# Fitting a nanobody to helix, strand and loop on TrbC

This site posed a mixed chemical problem: a largely nonpolar helix face called for close packing, a neighbouring strand offered backbone hydrogen bonds, and a nearby loop carried both positive and negative charges. The target was TrbC, a type-F conjugative transfer pilin assembly protein from Glaesserella parasuis, and the binder was a nanobody. Every structure and binding outcome here was computed, not measured.

Target sequence: MSSSVYAKEFKATEPLNLSENEMAYFVSFSIPEQQIVTLIKAAERRNIPIYLNGLVKNDMGATAKAILYLAQKYDIKGVLVDPVRFQHYGINAVPALVKKCGDKFDLVVGNVDIDYALELIRTEGDCK

Starting nanobody: QVQLVESGGGLVQPGRSLRLSCAASGYTLSGFIVAWYRQAPGKQRELVASIDSDGDTDYADSVKGRFTISRDNGKNTVYLQMNSLKPEDTAVYYCNVNFAGYWGQGTQVTVSS

Backbone model:
């Protein structure tokens, strides 16, 4: 993630619209296009929101165009930009899956199938 | 559950103005980038204007100087003021929050003599 955080700050100190129970999937455009689209579609099928750590080239217009391009070319719905959520869950590597339950959360990092990640949480996590 | 409701569209003559509203329920807009897009019949959806949480804006070249995006965080609403409307502005207009996959039904703007 070469530049997304440091030039256009998000003002919130805590993620907006944080619920007691949520799942969140974290990706980056550093992941090759075909691969990131596969990951996005997998999360979409499970109604899991997908987050990016920042703006493309720290530019709103460039980010909107990039996401619209992927949405129209690959029939994805979209992705969210929420560096505060990355910080909140301590996301240092992508892709990563979070499952939150109340004040706790489980984190699975790595390029693994989302169903496999959910199974790891179910068998070994706090947010089964 | 997030609902985005666009309103304010209509049929107007060239040179006239319209003000579109984007209101959200179940989702706070104030900390996020909000953008207006439009889609004319037979064309792909295109970005029109965007505004960040600081009030910084960006516009498509085709609307610069004519359209103004603004936000009222107290009402959880974003606006698009469209002045000097032209027939090529005819489209369904959609607002979108934080580049998300939640799209409303949009609001139709038709500019015709």
């Amino acid at each position: 993630m070469s530049s997304s955080v440091y030039a256009k700050e998000f003002k919130a100190t805590e993620p907006l619209n944080l619920s007691e129970n949520e799942m969140a999937y974290f990706v980056s455009f550093s992941i090759p296009e075909q691969q990131i689209v596969t990951l996005i579609k997998a999360a979409e099928r499970r109604n899991i929101p997908i987050y990016l750590n920042g703006l493309v080239k720290n530019d709103m217009g460039a980010t909107a165009k990039a996401i619209l391009y992927l949405a129209q070319k690959y029939d994805i719905k979209g992705v969210l930009v929420d560096p505060v959520r990355f910080q909140h869950y301590g996301i240092n590597a992508v892709p990563a899956l979070v499952k939150k339950c109340g004040d706790k959360f489980d984190l699975v990092v790595g390029n693994v199938d989302i169903d496999y990640a959910l199974e790891l949480i179910r068998t070994e996590g706090d947010c089964k | 559950q997030v609902q985005l409701v666009e309103s304010g569209g209509g049929l107007v003559q060239p040179g006239r103005s319209l003000r579109l509203s984007c209101a959200a329920s179940g989702y706070t807009l104030s900390g996020f980038i909000v953008a207006w897009y439009r889609q004319a019949p037979g064309k792909q959806r295109e970005l029109v204007a965007s505004i960040d949480s600081d009030g910084d804006t960006d516009y498509a070249d085709s609307v610069k100087g004519r359209f103004t995006i603004s936000r009222d965080n107290g009402k959880n609403t974003v606006y698009l003021q469209m002045n000097s409307l032209k027939p090529e502005d005819t489209a369904v207009y959609y607002c979108n929050v934080n580049f998300a996959g939640y799209w409303g039904q949009g609001t139709q703007v038709t500019v015709s003599s």

Numbering ran sequentially along each chain, without an antibody scheme. Every swap was in the binder, and each mutant was built on and compared with the current lead, initially the starting nanobody.

## 1. Asp58→Asn + Phe99→Lys

Asp58 in CDR2 sat near the like-charged target Asp59. Phe99 in CDR3 packed against target Leu55, Thr63, Ala64, Ile67 and Val81 and made a backbone hydrogen bond to Val79. When both swaps went into the binder, predicted affinity fell sharply, and no reliable pose emerged. Burying lysine in a nonpolar pocket probably outweighed any relief of repulsion, though the swaps were not separated.

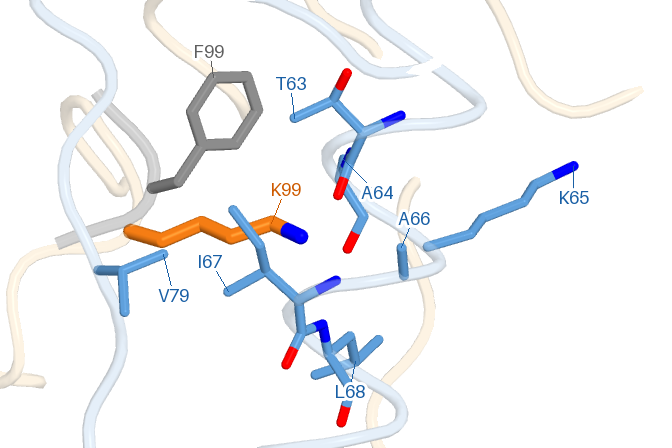
Phe99→Lys is laid onto the earlier pose near target Thr63, Ala64 and Ile67, with the old side chain gray, the new one orange and target residues blue. In every panel, a dashed line is a polar contact in that particular model; the description keeps to bonds found in a majority of the models.

## 2. Phe32→Ile + Asp54→Gln

Phe32 in CDR1 rested on target Leu16, and Asp54 in CDR2 formed a salt bridge with target Lys11. When the pair was introduced into the current lead, modelled binding declined steeply. The complex could not be placed with confidence. Neutral glutamine cannot form a salt bridge, which was one plausible cost.

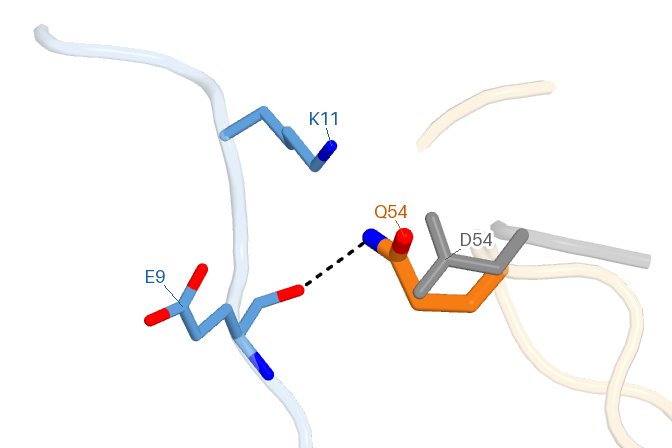
Asp54→Gln is shown with target Glu9 and Lys11.

## 3. Gly101→Asp

Gly101 in CDR3 only grazed target Lys77 and Gly78. Under this swap, predicted binding was much worse, with no dependable pose. Despite the nearby lysine, a carboxylate may have been poorly suited to a spot beside the nonpolar helix face.

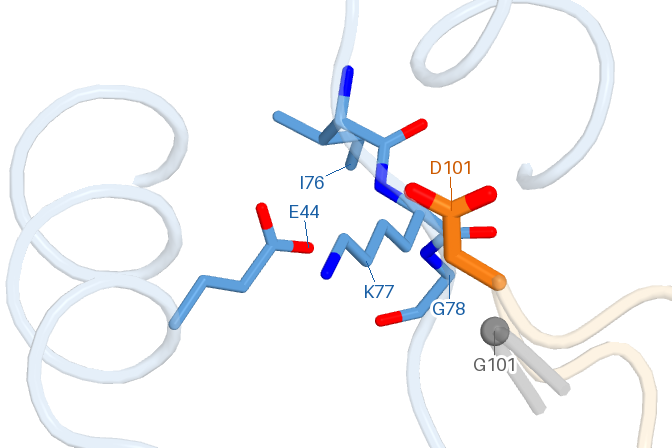
Gly101→Asp is laid onto the earlier pose near target Ile76, Lys77 and Gly78.

## 4. Asp52→Tyr

Asp52 in CDR2 paired with target Lys8 and packed against Met60. Tyrosine left the nanobody a far weaker predicted binder. The binding mode became uncertain; lost charge and added bulk were both possible causes.

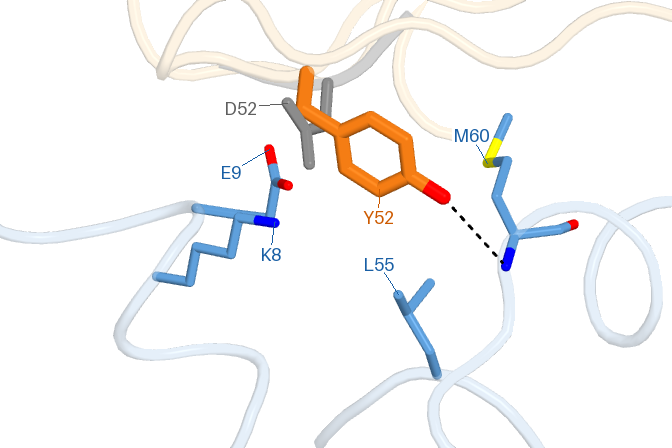
Asp52→Tyr is shown with target Lys8, Glu9, Leu55 and Met60.

## 5. Ser30→Arg + Gly101→Leu

Ser30 in CDR1 had no steady contact, while Gly101 skimmed target Lys77 and Gly78. With both swaps in the binder, predicted affinity rose, and this mutant became the current lead.

Leu101 packed against target Ile67 and Leu68 and made a backbone hydrogen bond to Lys77. Binder Trp103 also gained contact with target Leu68, whereas Arg30 only brushed target Leu16. Covering the nonpolar helix seemed the likelier explanation, but neither swap was tested alone.

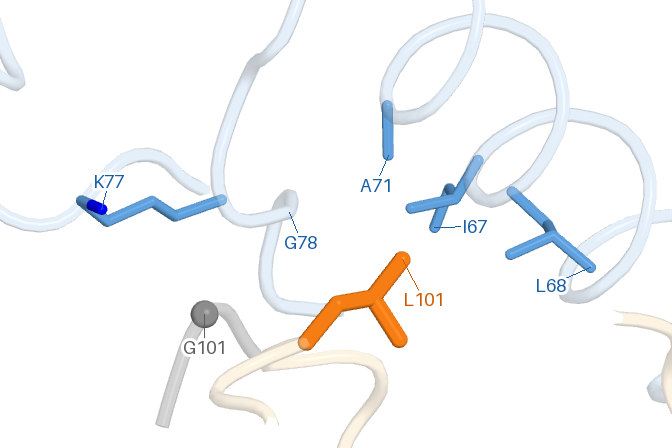
Gly101→Leu is shown with target Ile67, Leu68, Ala71 and Lys77.

## 6. Ser53→Phe + Asp58→Tyr

Ser53 in CDR2 lightly touched target Glu9, and Asp58 still lay near target Asp59. When these aromatics entered the current lead, modelled binding declined severely. No convincing pose remained, so crowding by either ring was only a guess.

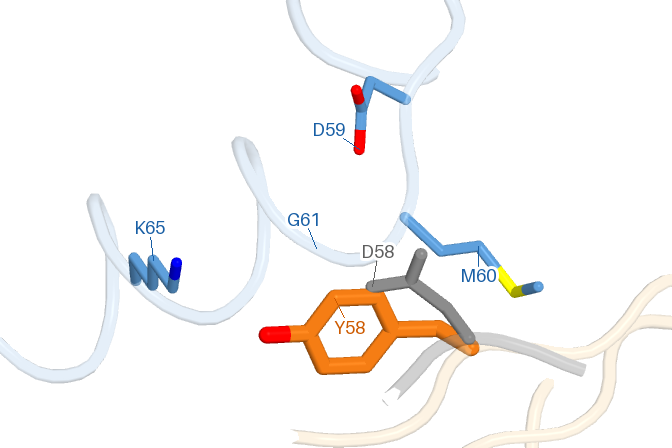
Asp58→Tyr is shown with target Asp59, Met60, Gly61 and Lys65.

## 7. Phe32→Leu + Asp54→Gln

Phe32 lay against target Leu16, and in this lead Asp54 paired with target Lys8. Under the two swaps, predicted binding was much worse.

Leu32 only grazed target Asn17, and Gln54 had no steady partner. Binder Thr28, Asp58 and Ala100 gained hydrogen bonds, but Leu47 and Trp103 lost packing on target Gly61 and Leu68, respectively. Sharing Asp54→Gln with mutant 2 made the missing salt bridge a suspect, although both mutants also changed Phe32.

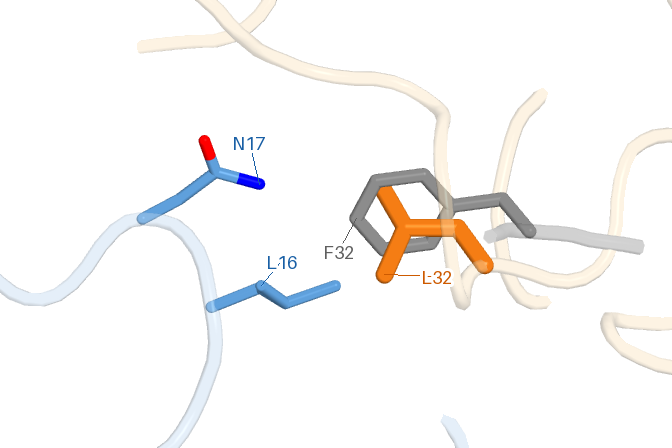
Phe32→Leu is shown with target Leu16 and Asn17.

## 8. Tyr27→Val

Tyr27 in CDR1 made only glancing contact with target Asn17. Valine left the nanobody a much weaker predicted binder, without a trustworthy pose. So slight a contact did not explain the result; the ring may have supported the shape of CDR1.

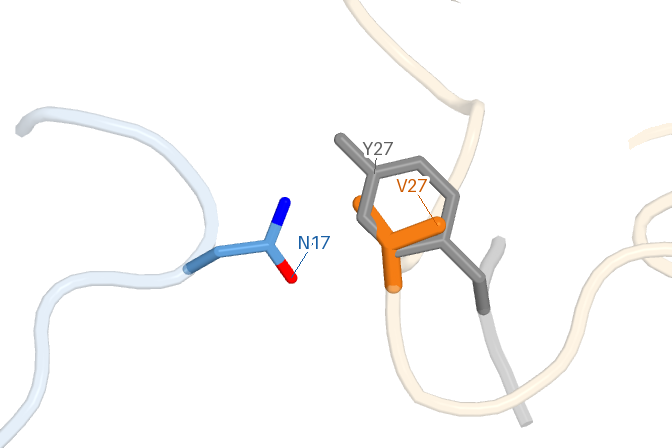
Tyr27→Val is shown beside target Asn17.

## 9. Asn98→Leu + Leu101→Arg

Asn98 in CDR3 packed on target Leu80 and hydrogen-bonded to the Val81 backbone. Leu101 covered target Ile67 and Leu68 and bonded to the Lys77 backbone. With these swaps in the binder, predicted affinity fell heavily, and its placement was unresolved. Removing a hydrogen-bonding amide or putting charge against the helix could each have been responsible.

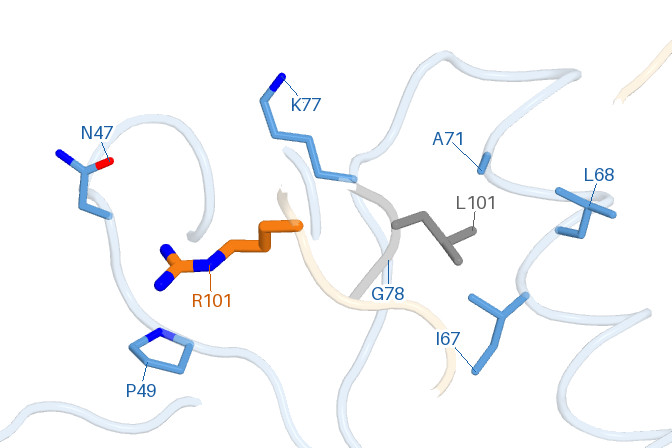
Leu101→Arg is laid onto the earlier pose near target Ile67, Leu68 and Lys77.

## 10. Asn98→Thr + Phe99→Trp

Asn98 gripped the target strand at Leu80 and Val81, while Phe99 filled the pocket around target Leu55, Ala64 and Ile67. When both were replaced in the current lead, modelled binding declined sharply, leaving no credible pose. Threonine may have been too short to reach the backbone, or tryptophan too large for the pocket.

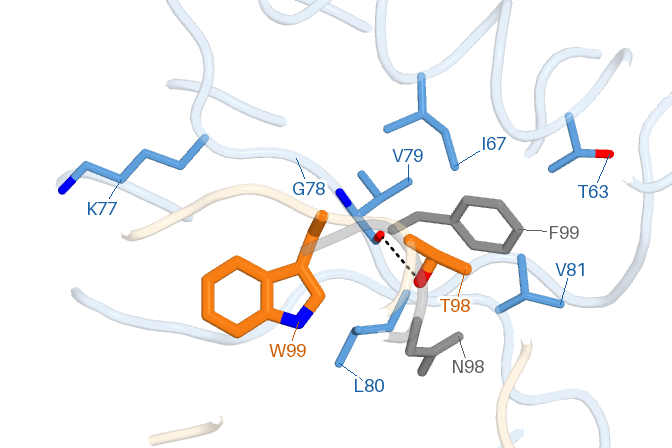
Phe99→Trp + Asn98→Thr is shown with target Thr63, Ile67, Val79, Leu80 and Val81.

## 11. Leu101→Val

Leu101 reached target Ile67 and Leu68 while its backbone bonded to Lys77. Under this single swap, predicted binding was far worse, and the pose was uncertain. Nonpolar character alone was apparently insufficient: valine is shorter and branches next to the backbone, which may have spoiled the fit.

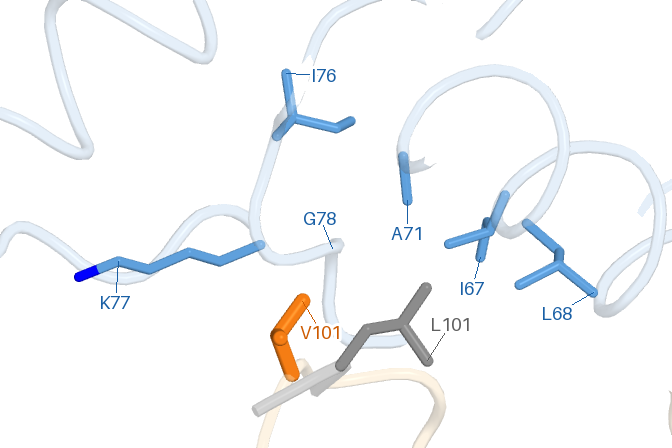
Leu101→Val is shown with target Ile67, Leu68, Ala71 and Ile76.

## 12. Leu101→Trp + Tyr102→Leu

Leu101 sat against target Ile67 and Leu68, and its CDR3 neighbour Tyr102 just reached target Lys77. The pair left the nanobody a far weaker predicted binder. No firm pose was found. Tryptophan may have overfilled the space, although losing the tyrosine could also have mattered.

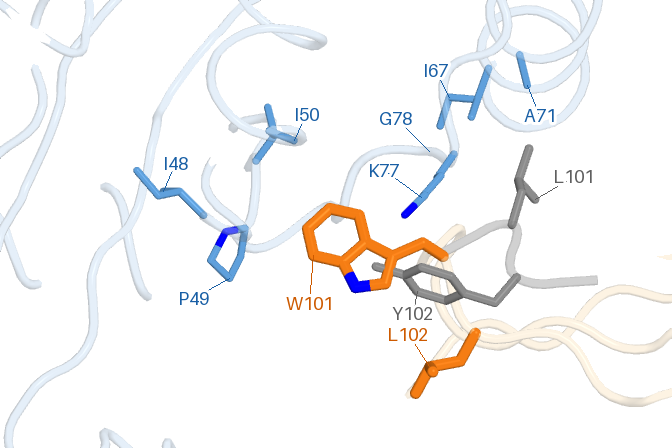
Leu101→Trp + Tyr102→Leu is shown with target Pro49, Ile67, Ala71 and Lys77.

## 13. Ser50→Pro

Ser50 in CDR2 packed against target Met60. When proline went into the binder, predicted affinity rose greatly, and this mutant became the current lead.

Pro50 touched the same methionine, so the contacts alone did not explain the gain. Its nonpolar ring may have suited Met60 while also restraining the CDR2 backbone.

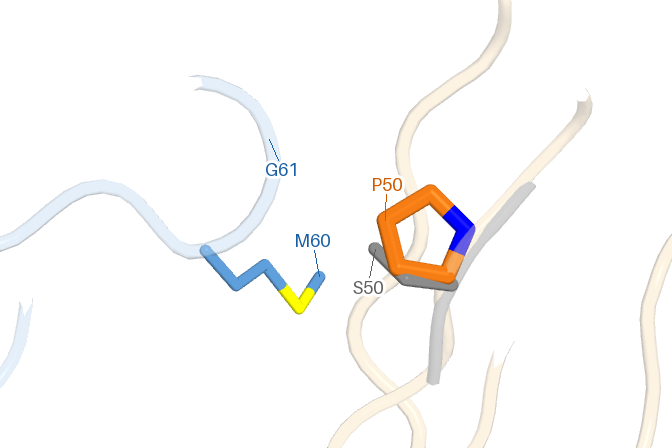
Ser50→Pro is shown with target Met60 and Gly61.

## 14. Phe32→Asn + Ala100→Ser

Phe32 packed on target Leu16, while Ala100 in CDR3 brushed target Lys77, Val79 and Leu80. When both swaps were introduced into the current lead, modelled binding improved, and they were carried forward.

Asn32 only grazed target Ala12 and Leu16, and Ser100 skimmed target Val79 and Leu80, but the pose shifted. Binder Val2 gained packing on target Leu80, Tyr27 on target Leu16, and Gly31 made a backbone hydrogen bond to target Lys11. Binder Ile33 left target Leu55, and Leu47 left target Gly61 and Lys65. The benefit probably came from this repositioning and could not be assigned to either swap. Phe32 was evidently dispensable here, adding to the suspicion of Asp54→Gln in mutants 2 and 7.

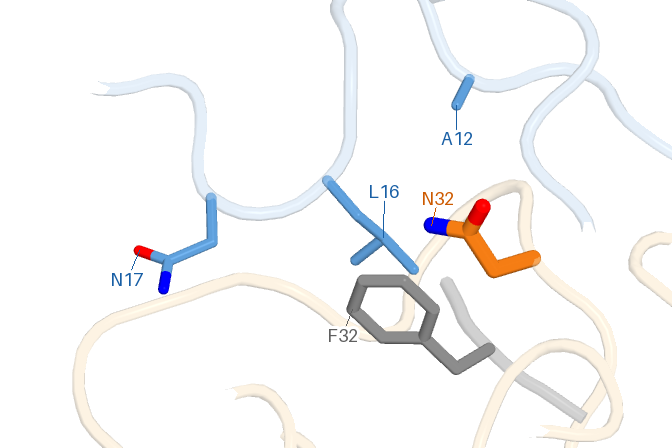
Phe32→Asn is shown with target Ala12, Leu16 and Asn17.

## 15. Ile33→Met + Tyr102→Thr

Ile33 in CDR1 spanned target Phe10 and Met60. Tyr102 now packed on target Gly78 and hydrogen-bonded to its backbone. Under these swaps, predicted binding was much worse.

Met33 kept only Phe10, and Thr102 merely brushed target Lys77. Binder Ser53 gained a hydrogen bond to the target Lys11 backbone, but Gly31 lost its backbone bonds and Val2 left target Leu80. The interface seemed to have loosened at both loop and strand.

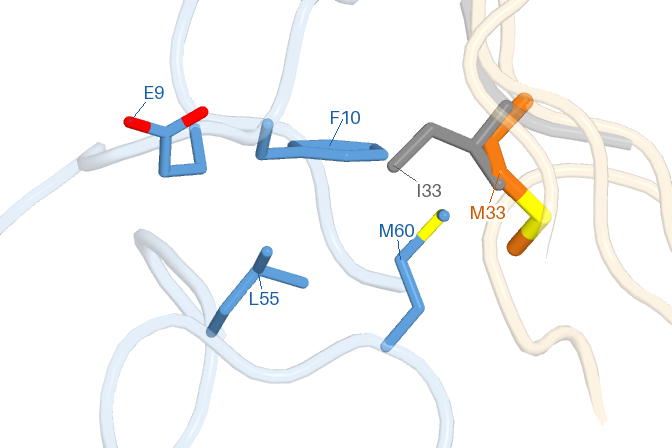
Ile33→Met is shown with target Phe10, Leu55 and Met60.

## 16. Gly31→Trp + Asp52→His

Gly31 in CDR1 made backbone hydrogen bonds to target Lys11 and Ala12. Asp52 packed against target Met60 and the like-charged Glu9. The swaps left the nanobody a much weaker predicted binder, with no well-defined pose. Tryptophan plausibly blocked the close backbone approach, obscuring any benefit from removing the repulsion.

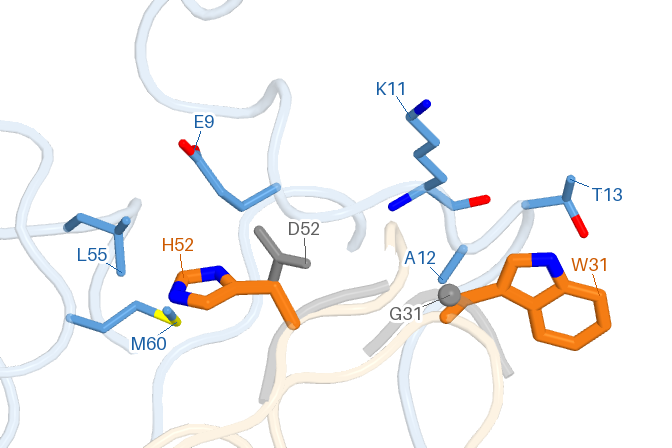
Gly31→Trp + Asp52→His is laid onto the earlier pose near target Glu9, Lys11, Ala12 and Met60.

## 17. Pro50→Val + Leu101→Tyr

Pro50 rested on target Met60. Leu101 now nestled among target Ile67, Ala71, Ile76, Lys77 and Val79, with a backbone hydrogen bond to Val79. With both swaps in the binder, predicted affinity fell steeply.

Val50 retained Met60. Tyr101 lay along target Lys77, Gly78 and Val79, losing the helix and the backbone bond, and binder Val2, Asn98 and Tyr102 also lost packing. The aromatic ring probably fitted poorly, though removing proline may have contributed.

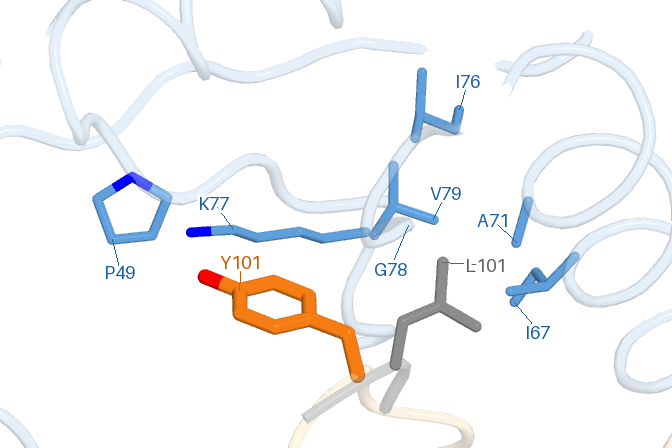
Leu101→Tyr is shown with target Ile67, Ala71, Lys77, Gly78 and Val79.

## 18. Gly31→Thr + Asn98→Arg

Gly31 bonded to the backbone of target Lys11 and Ala12. Asn98 packed on target Phe10, Leu16 and Val81, bonding to the Val81 backbone through both side chain and main chain. When the pair entered the current lead, modelled binding declined greatly.

Thr31 touched the same residues without the hydrogen bonds. Arg98 kept the packing and main-chain bond but traded the side-chain bond for a salt bridge with target Asp82. Binder Leu47 regained target Gly61, while Val2 left target Leu80 and Ser53 lost its bond to the target Glu9 backbone. The new salt bridge apparently could not offset these losses.

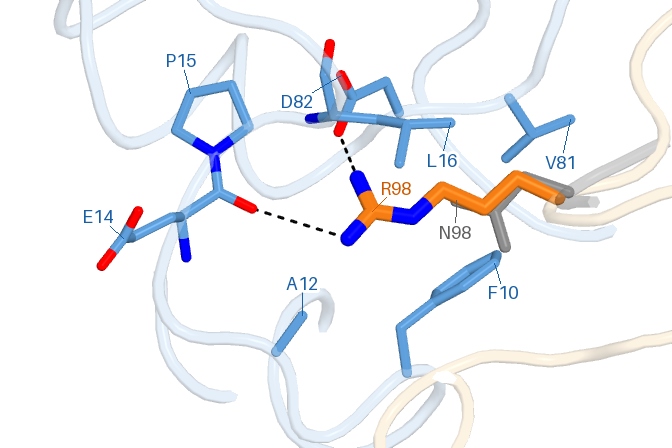
Asn98→Arg is shown with target Phe10, Leu16, Val81 and Asp82.

## What this target wanted from a binder

The best design was mutant 14, carrying Ser30→Arg + Phe32→Asn + Ser50→Pro + Ala100→Ser + Gly101→Leu. It was predicted to bind far better than the start, with a confidently modelled interface.

Final nanobody: QVQLVESGGGLVQPGRSLRLSCAASGYTLRGNIVAWYRQAPGKQRELVAPIDSDGDTDYADSVKGRFTISRDNGKNTVYLQMNSLKPEDTAVYYCNVNFSLYWGQGTQVTVSS

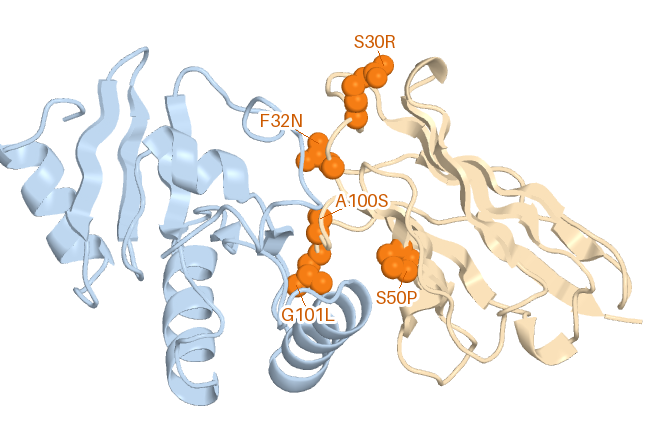
The final complex is shown with the target pale blue, the binder pale orange and the side chains that differ from the start as orange spheres.

The predictions favored closely fitted nonpolar side chains against the target helix: binder Phe99 around target Ala64 and Ile67, Leu101 between helix and strand, and Ile33 and Pro50 on target Met60. Binder framework residues Tyr37, Leu47 and Trp103 extended that cover.

They also favored hydrogen bonds to the target backbone, with an amide at binder position 98 for target Val81, tyrosine at 102 for target Gly78, and glycine at 31 beside target Lys11 and Ala12. Keeping binder Tyr27, Asp52 and the lysine-pairing Asp54 was the safer choice, while position 32 accepted a small polar residue.

The changes to avoid were charge or larger rings at binder positions 99 and 101, valine at 101, and added bulk at 31. Many of these were tested only in pairs, so the clearest single-position preferences were proline over serine at 50, leucine over valine at 101, and retention of Tyr27 and Asp52.